Engineer: The target is a bacterial phenylacetic acid degradation protein: MPIYQIDGLTPVVPEESFVHPTAVLIGDVILGKGVYVGPNASLRGDFGRIVVKDGANIQDNCVMHGFPEQDTVVEEDGTYWS

The starting nanobody, numbered sequentially along its chain, is: QVQLVESGGGSVQAGGSLRLSCAASGKTSSIESYGWFRQAPGKEREGVAALYPDDGATYYADSVKGRFTVSLDNAKNTVYLQMNSLKPEDTALYYCAAVALDDSSPYVPTMKKYWGQGTQVTVSA

Folding the sequences together gives this model.
């Protein structure tokens, strides 16, 4: 399961959420409960925080990037396509 | 490990332009993102621009959108910051950063953030 920390900052993945084995999570990524992260999705919290709120769905092959002071947010029960 | 060396800083009058360079060396194939940051005296370091080489995506702070452009020359492993329409408030020490795979620990998948030494940009009224 390709989950990477950056300088000790590790993605937060609750038990009630699913991350597909082919997805990549890097650094400052926070998943809520009941979240689904689809195949080949890439959530890259390199320089900024990514927040995926409860019940949200990250579709397959999506790419998200973080940027300082600009949290990237998928709202509760939302669906993200990129 | 990755080393970053910035250059291109200097003094310019308001309205002028400068191009900063950040040359990356070492395990450059392991770099997954680049960033430009700046810090003025007495202020917190702030993000200016970011570039993700895998898809070429770029991001900018609101204060520099439309004036600054980040770009990458893959052949030279060099990232640039083109700064146009410079203002006195752009005066700061500018740092290049890179996030790269760190395989020194076999137990925890890790990336590491690397920083250059900084290059000074001074914009006079």

Where does it sit?

Analyst: Every structure and outcome here is a computed prediction, with no assay behind it. The binder's CDR1 and CDR2 face target R44, D46, H65 and F67, while its framework touches target F47, F67 and P68. CDR3 reaches F47 too, and pairs backbone to backbone with target Q5 and D7.

Engineer: Is the Y52F, D55Y variant a weaker or stronger partner?

Analyst: Stronger, by prediction, so it becomes the current lead. In CDR2, F52 gives up tyrosine's hydrogen bond to the target's G66 backbone but keeps its packing and adds target F47. Y55 trades a hydrogen bond to target H65 for contact with V63. Added nonpolar contact may outweigh those losses and binder D54's broken salt bridge.

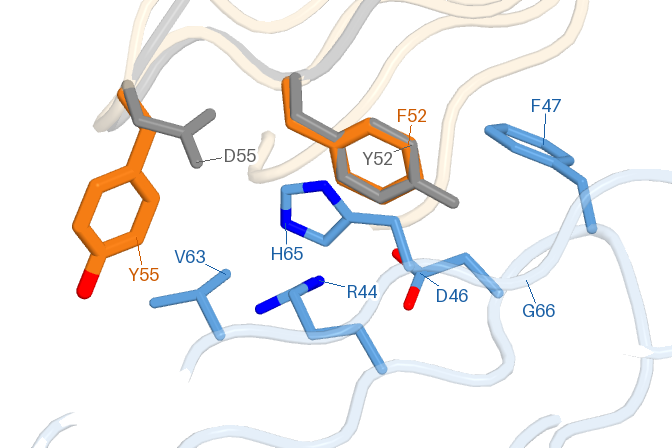
Y52F and D55Y near target R44, F47, V63 and H65, with old side chains gray, new ones orange and target residues blue. Each close-up shows one of several predicted models, with close polar atoms joined by dashes; some don't hold up in repeat predictions, and the text doesn't count them.

Engineer: Would Y59G with L101G strengthen the grip?

Analyst: No, the predicted grip weakens. CDR2's Y59 hydrogen-bonds to target H65 and rests against H65 and F67, while CDR3's L101 touches target Y4. Glycine has no side chain to replace either, which probably costs packing.

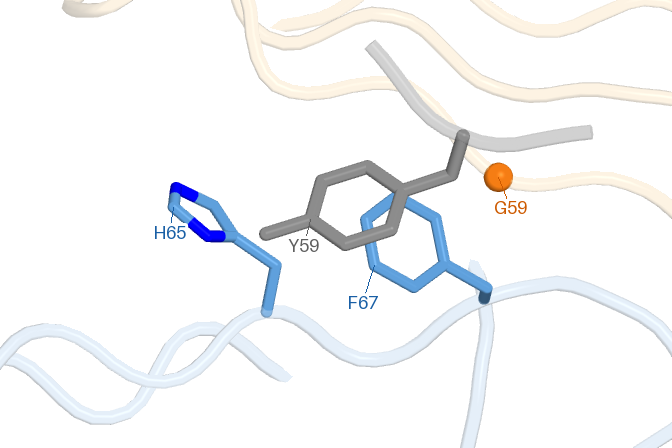
Y59G beside target H65 and F67.

Engineer: How do P109V, T110H and K112R in CDR3 rate for affinity?

Analyst: Negative, most likely. V109 still touches target Y4 but loses the backbone hydrogen bond to Q5. H110 keeps threonine's contacts, and position 112 stays peripheral. Proline's rigidity may help align the backbones.

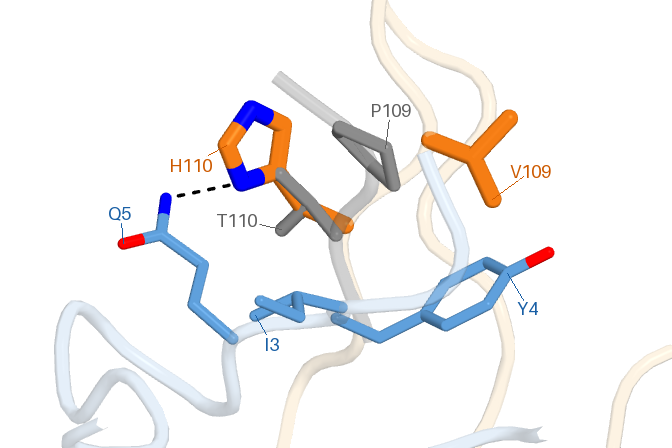
P109V and T110H along target I3, Y4 and Q5.

Engineer: Do E32D and F52N make it bind better?

Analyst: No, predicted binding is far worse. CDR1's shorter D32 keeps the salt bridge to target R44 but stops packing against it. N52 only grazes the surface that phenylalanine covers, so the missing ring is a plausible cause.

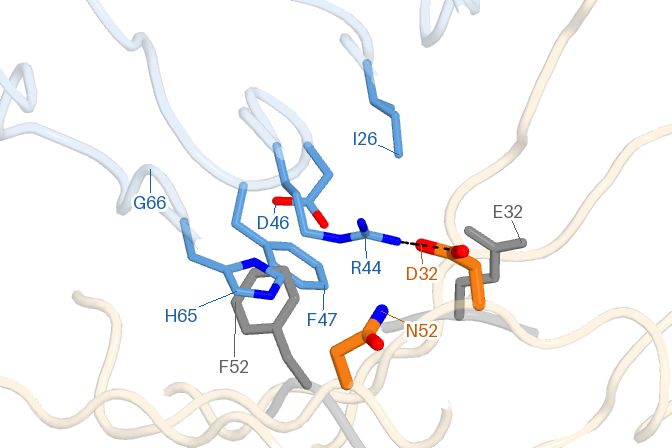
F52N and E32D around target R44, D46, F47 and H65.

Engineer: Is F52Q with P109I a weaker or stronger partner?

Analyst: Much weaker, it appears, with no reliable pose to inspect. The mutations remove the ring against target R44 and F47 and the proline against Y4. Either could matter.

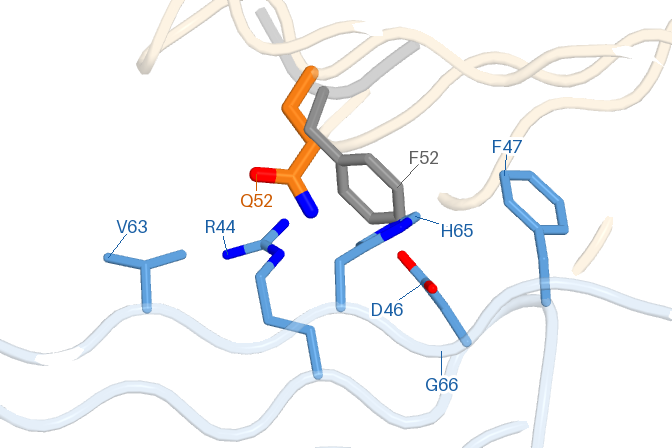
F52Q near target R44, D46, F47 and H65.

Engineer: Would A50E, Y55F, T110N and K113E tighten the hold?

Analyst: No, the modelled hold is far weaker, and the binder's placement is uncertain. In the current lead, A50 sits against target F47 and F67, an awkward place for a charge. CDR3's K113 hydrogen-bonds to the backbone of target D46, and glutamate there might be repelled by D7 and D46.

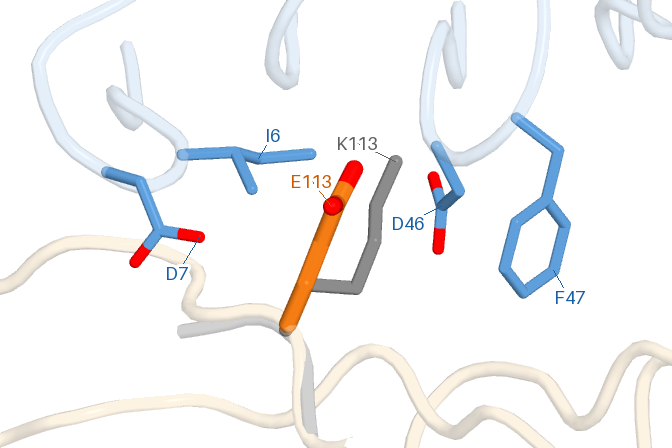
K113E, laid onto the earlier design's pose, near target I6, D7, D46 and F47.

Engineer: How would you rate Y55D with K113S?

Analyst: Negative for predicted affinity. D55 loses the packing on target V63. S113 hydrogen-bonds to target D7 but no longer reaches I6, F47 or the D46 backbone. Lysine's long stem and terminal amine may both be useful.

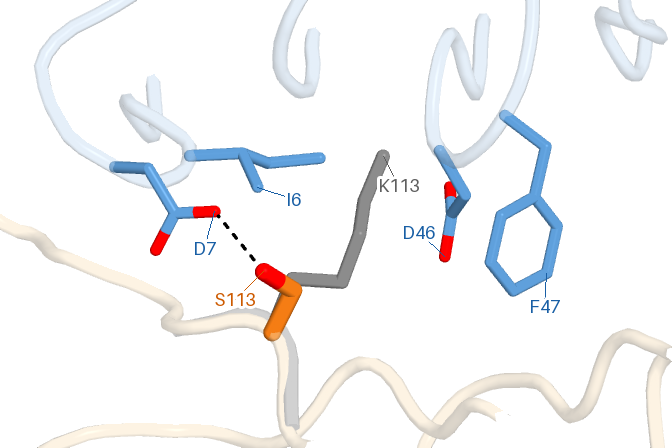
K113S among target I6, D7, D46 and F47.

Engineer: Do V99T and L101I improve binding?

Analyst: No, computed binding drops sharply. In CDR3, T99 gains a hydrogen bond to target D46 but loses I6, and I101 leaves target Y4. Binder M111 and K113 also lose backbone hydrogen bonds to target D7, suggesting that the loop's fit is disturbed.

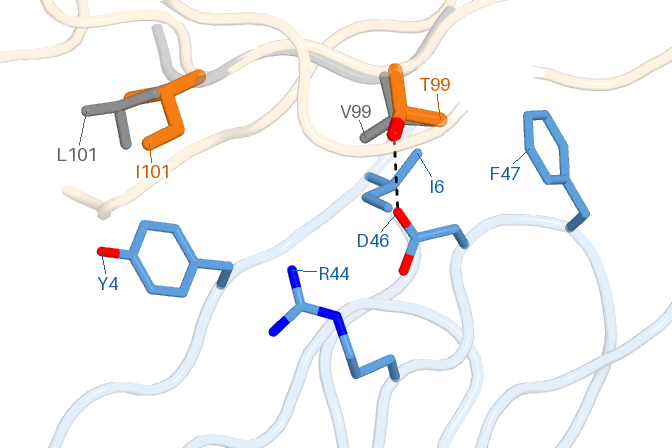
V99T and L101I near target Y4, I6, D46 and F47.

Engineer: Which way does V99F with K113D go, weaker or stronger?

Analyst: Far weaker, apparently, and no dependable complex emerges. Phenylalanine may crowd valine's space against target D46 and F47, while D113 would bring negative charge to an acidic patch.

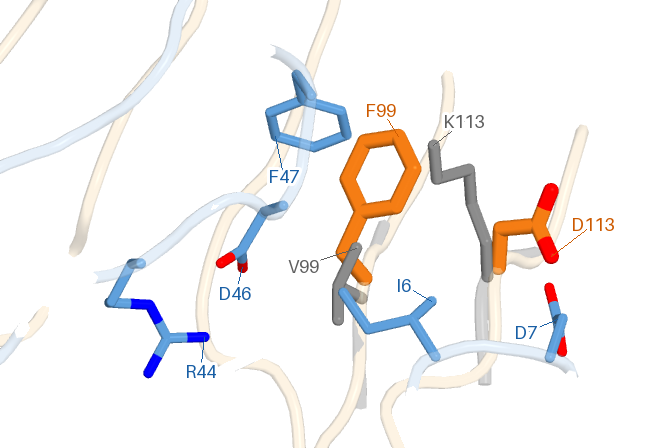
V99F and K113D, laid onto the earlier design's pose, near target D7, D46 and F47.

Engineer: Would S33K, Y59H and K113Y strengthen the grip?

Analyst: No, it is predicted to weaken greatly. CDR1's K33 swaps a hydrogen bond to target D46 for a salt bridge, but approaches the similarly charged R44. H59 keeps tyrosine's contacts. Y113 packs broadly, yet the backbone bonds from binder 111 and 113 to target D7 disappear, which may offset that.

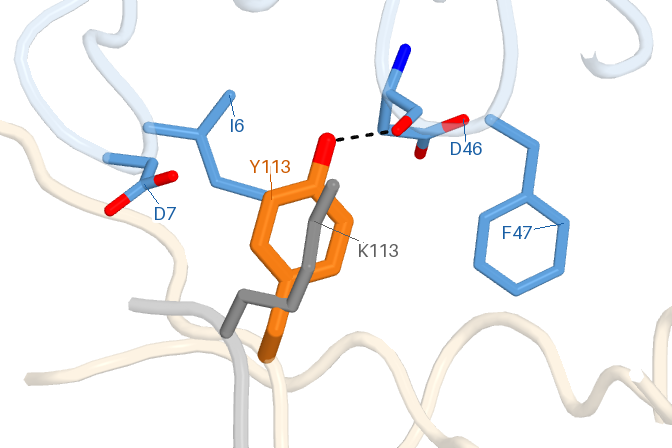
K113Y against target I6, D7, D46 and F47.

Engineer: Rate P53L, D54E, Y107E and V108P for affinity.

Analyst: Positive, most likely, and this becomes the current lead. CDR2's longer E54 hydrogen-bonds to target S42, where aspartate has no steady contact. P108 packs on target Q5 as valine does and may stiffen CDR3. Positions 53 and 107 make no lasting contact, while binder D62 newly meets target E69. No single mutation can take the credit.

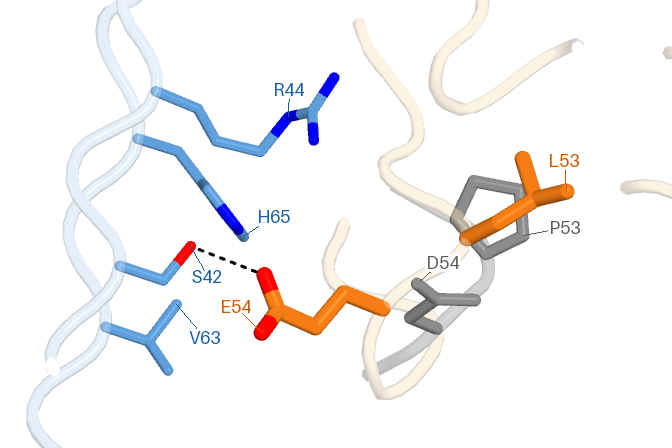
D54E and P53L near target S42, R44, V63 and H65.

Engineer: Is binding better with G35Y, A57H, P109Y and T110H?

Analyst: No, it is modelled as far worse. Y35 adds contacts with target D46, F47 and P68, and H57 with H65, but binder S33 and A50 lose target F47, perhaps through crowding. Y109 preserves proline's contacts, while H110 loses the hydrogen bond to target Q5.

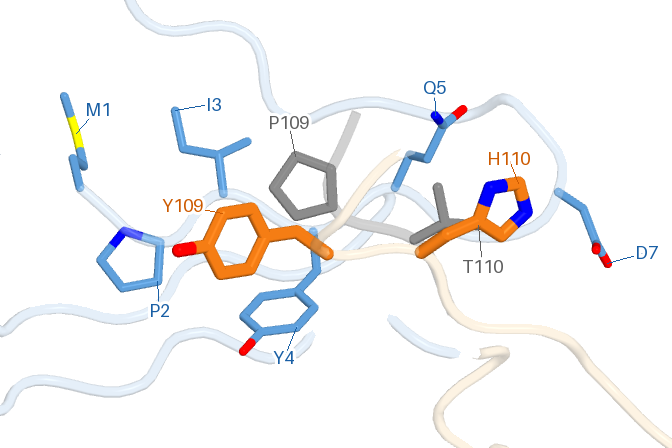
P109Y and T110H along target I3, Y4 and Q5.

Engineer: Do G35R, Y55E and P108V make a weaker or stronger partner?

Analyst: Weaker, the prediction suggests. R35 forms a salt bridge with target D46, E55 forms one with R44, and V108 still touches Q5. However, binder S33 loses both D46 and F47, so arginine may be displacing a useful neighbor.

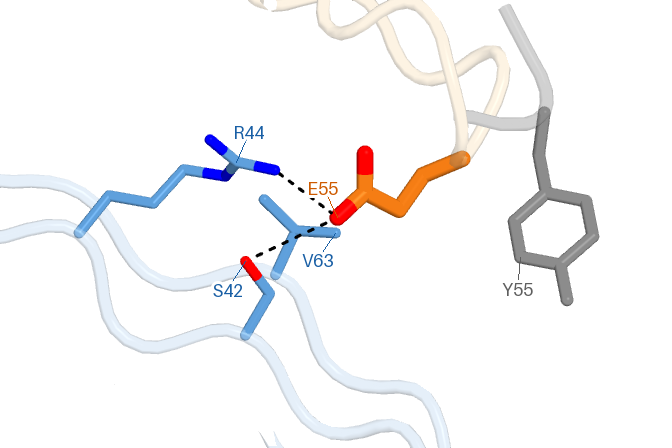
Y55E, with the old binder laid onto the new pose, near target S42, R44 and V63.

Engineer: Would E54T, V99K, P109D and K113R firm up the grip?

Analyst: No, the expected grip is much weaker, with no trustworthy pose. Threonine may fall short of target S42, and charges replace the nonpolar residues against target F47 and Y4. The arginine's effect cannot be separated.

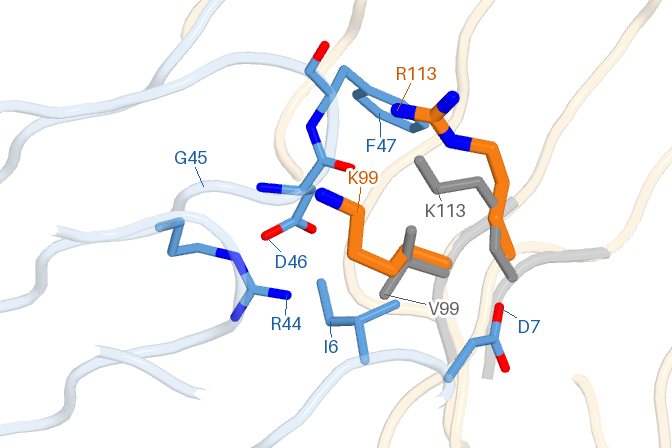
V99K and K113R, laid onto the earlier design's pose, near target I6, D46 and F47.

Engineer: Are T110Y and M111W positive, negative or null?

Analyst: Strongly negative, most likely. W111 keeps methionine's packing and backbone bonds and adds target I6. Y110 loses the hydrogen bond to target Q5, and binder E54 loses S42. These contacts don't fully explain so large a drop.

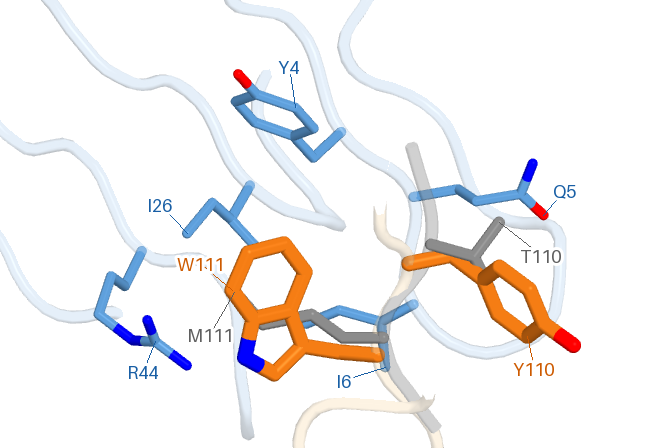
M111W and T110Y near target Y4, Q5, I6 and I26.

Engineer: Do G35A, Y55D and L101N make it bind better?

Analyst: Yes, predicted binding goes up, making this the current lead. A35 sets a methyl against target F47, which glycine scarcely touches, and binder F52 packs there too. E54 gains a hydrogen bond to target H65. D55 and N101 largely give up target V63 and Y4, so those contacts seem dispensable. Y55D also occurs in the weaker K113S variant, which points suspicion there toward the serine.

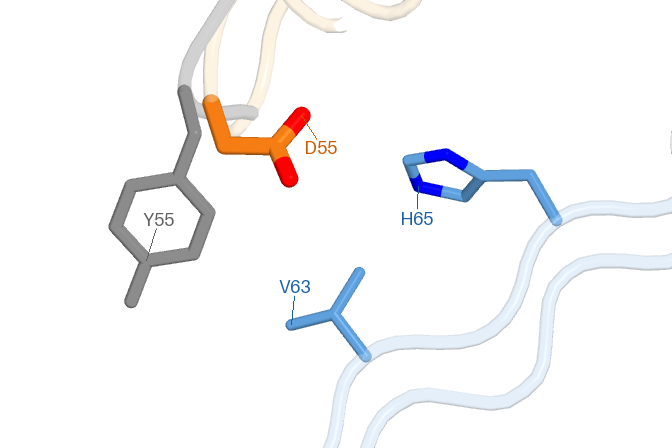
Y55D beside target V63 and H65.

Engineer: Is the A35I, A97M, T110L variant weaker or stronger?

Analyst: Far weaker, it appears. I35 and CDR3's M97 both press on target F47, while binder F37 loses it, suggesting overfilling. L110 cannot make threonine's hydrogen bond to target Q5, and binder M111 loses its backbone bond to D7.

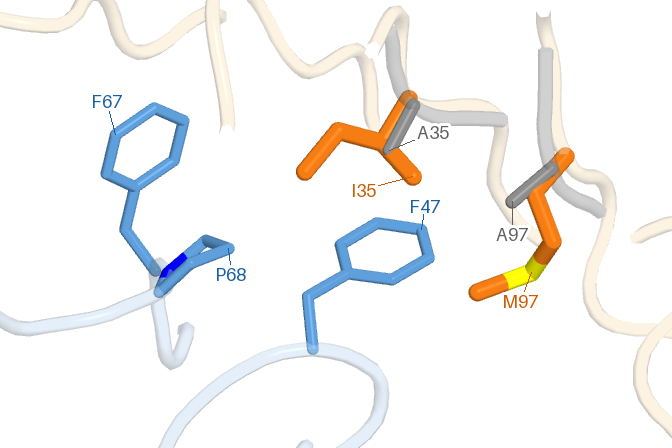
A35I and A97M around target F47, F67 and P68.

Engineer: Which design is best overall?

Analyst: The current lead, with a confidently modelled interface and far better predicted binding than the start. It carries G35A, Y52F, P53L, D54E, L101N, Y107E and V108P, with position 55 back to aspartate: QVQLVESGGGSVQAGGSLRLSCAASGKTSSIESYAWFRQAPGKEREGVAALFLEDGATYYADSVKGRFTVSLDNAKNTVYLQMNSLKPEDTALYYCAAVANDDSSPEPPTMKKYWGQGTQVTVSA

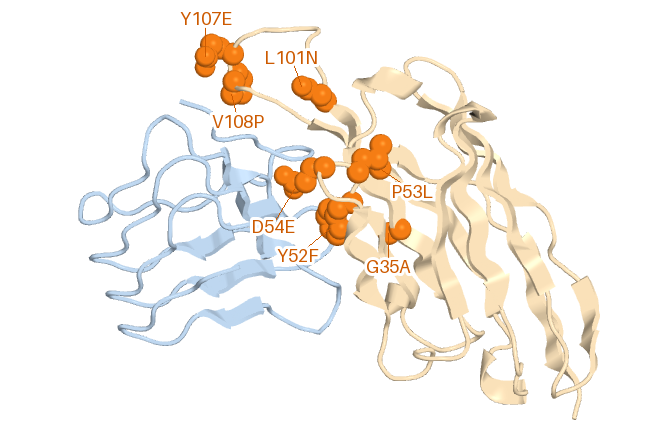
The final complex, with the target pale blue, the binder pale orange and side chains that differ from the start as orange spheres.

Engineer: What does this target want from a binder?

Analyst: The predictions favor close nonpolar packing around target F47 and F67, with a small alanine at binder 35 and 50, valine at 99, and aromatic rings at 37, 52 and 59. Around that, they favor binder E32 pairing with target R44, S33 hydrogen-bonding to D46, and E54 reaching S42 and H65.

Along target Y4 to D7, they favor preserving the backbone pairing through binder P109 and M111, T110's hydrogen bond to Q5, and K113's reach to I6 and the D46 backbone.

They disfavor bulk at binder 35, polar replacements at 52, charge at 99 and acids at 113. Because mutations always come in groups, these preferences are inferences, but extra contacts often accompany weaker predicted binding when established ones are lost.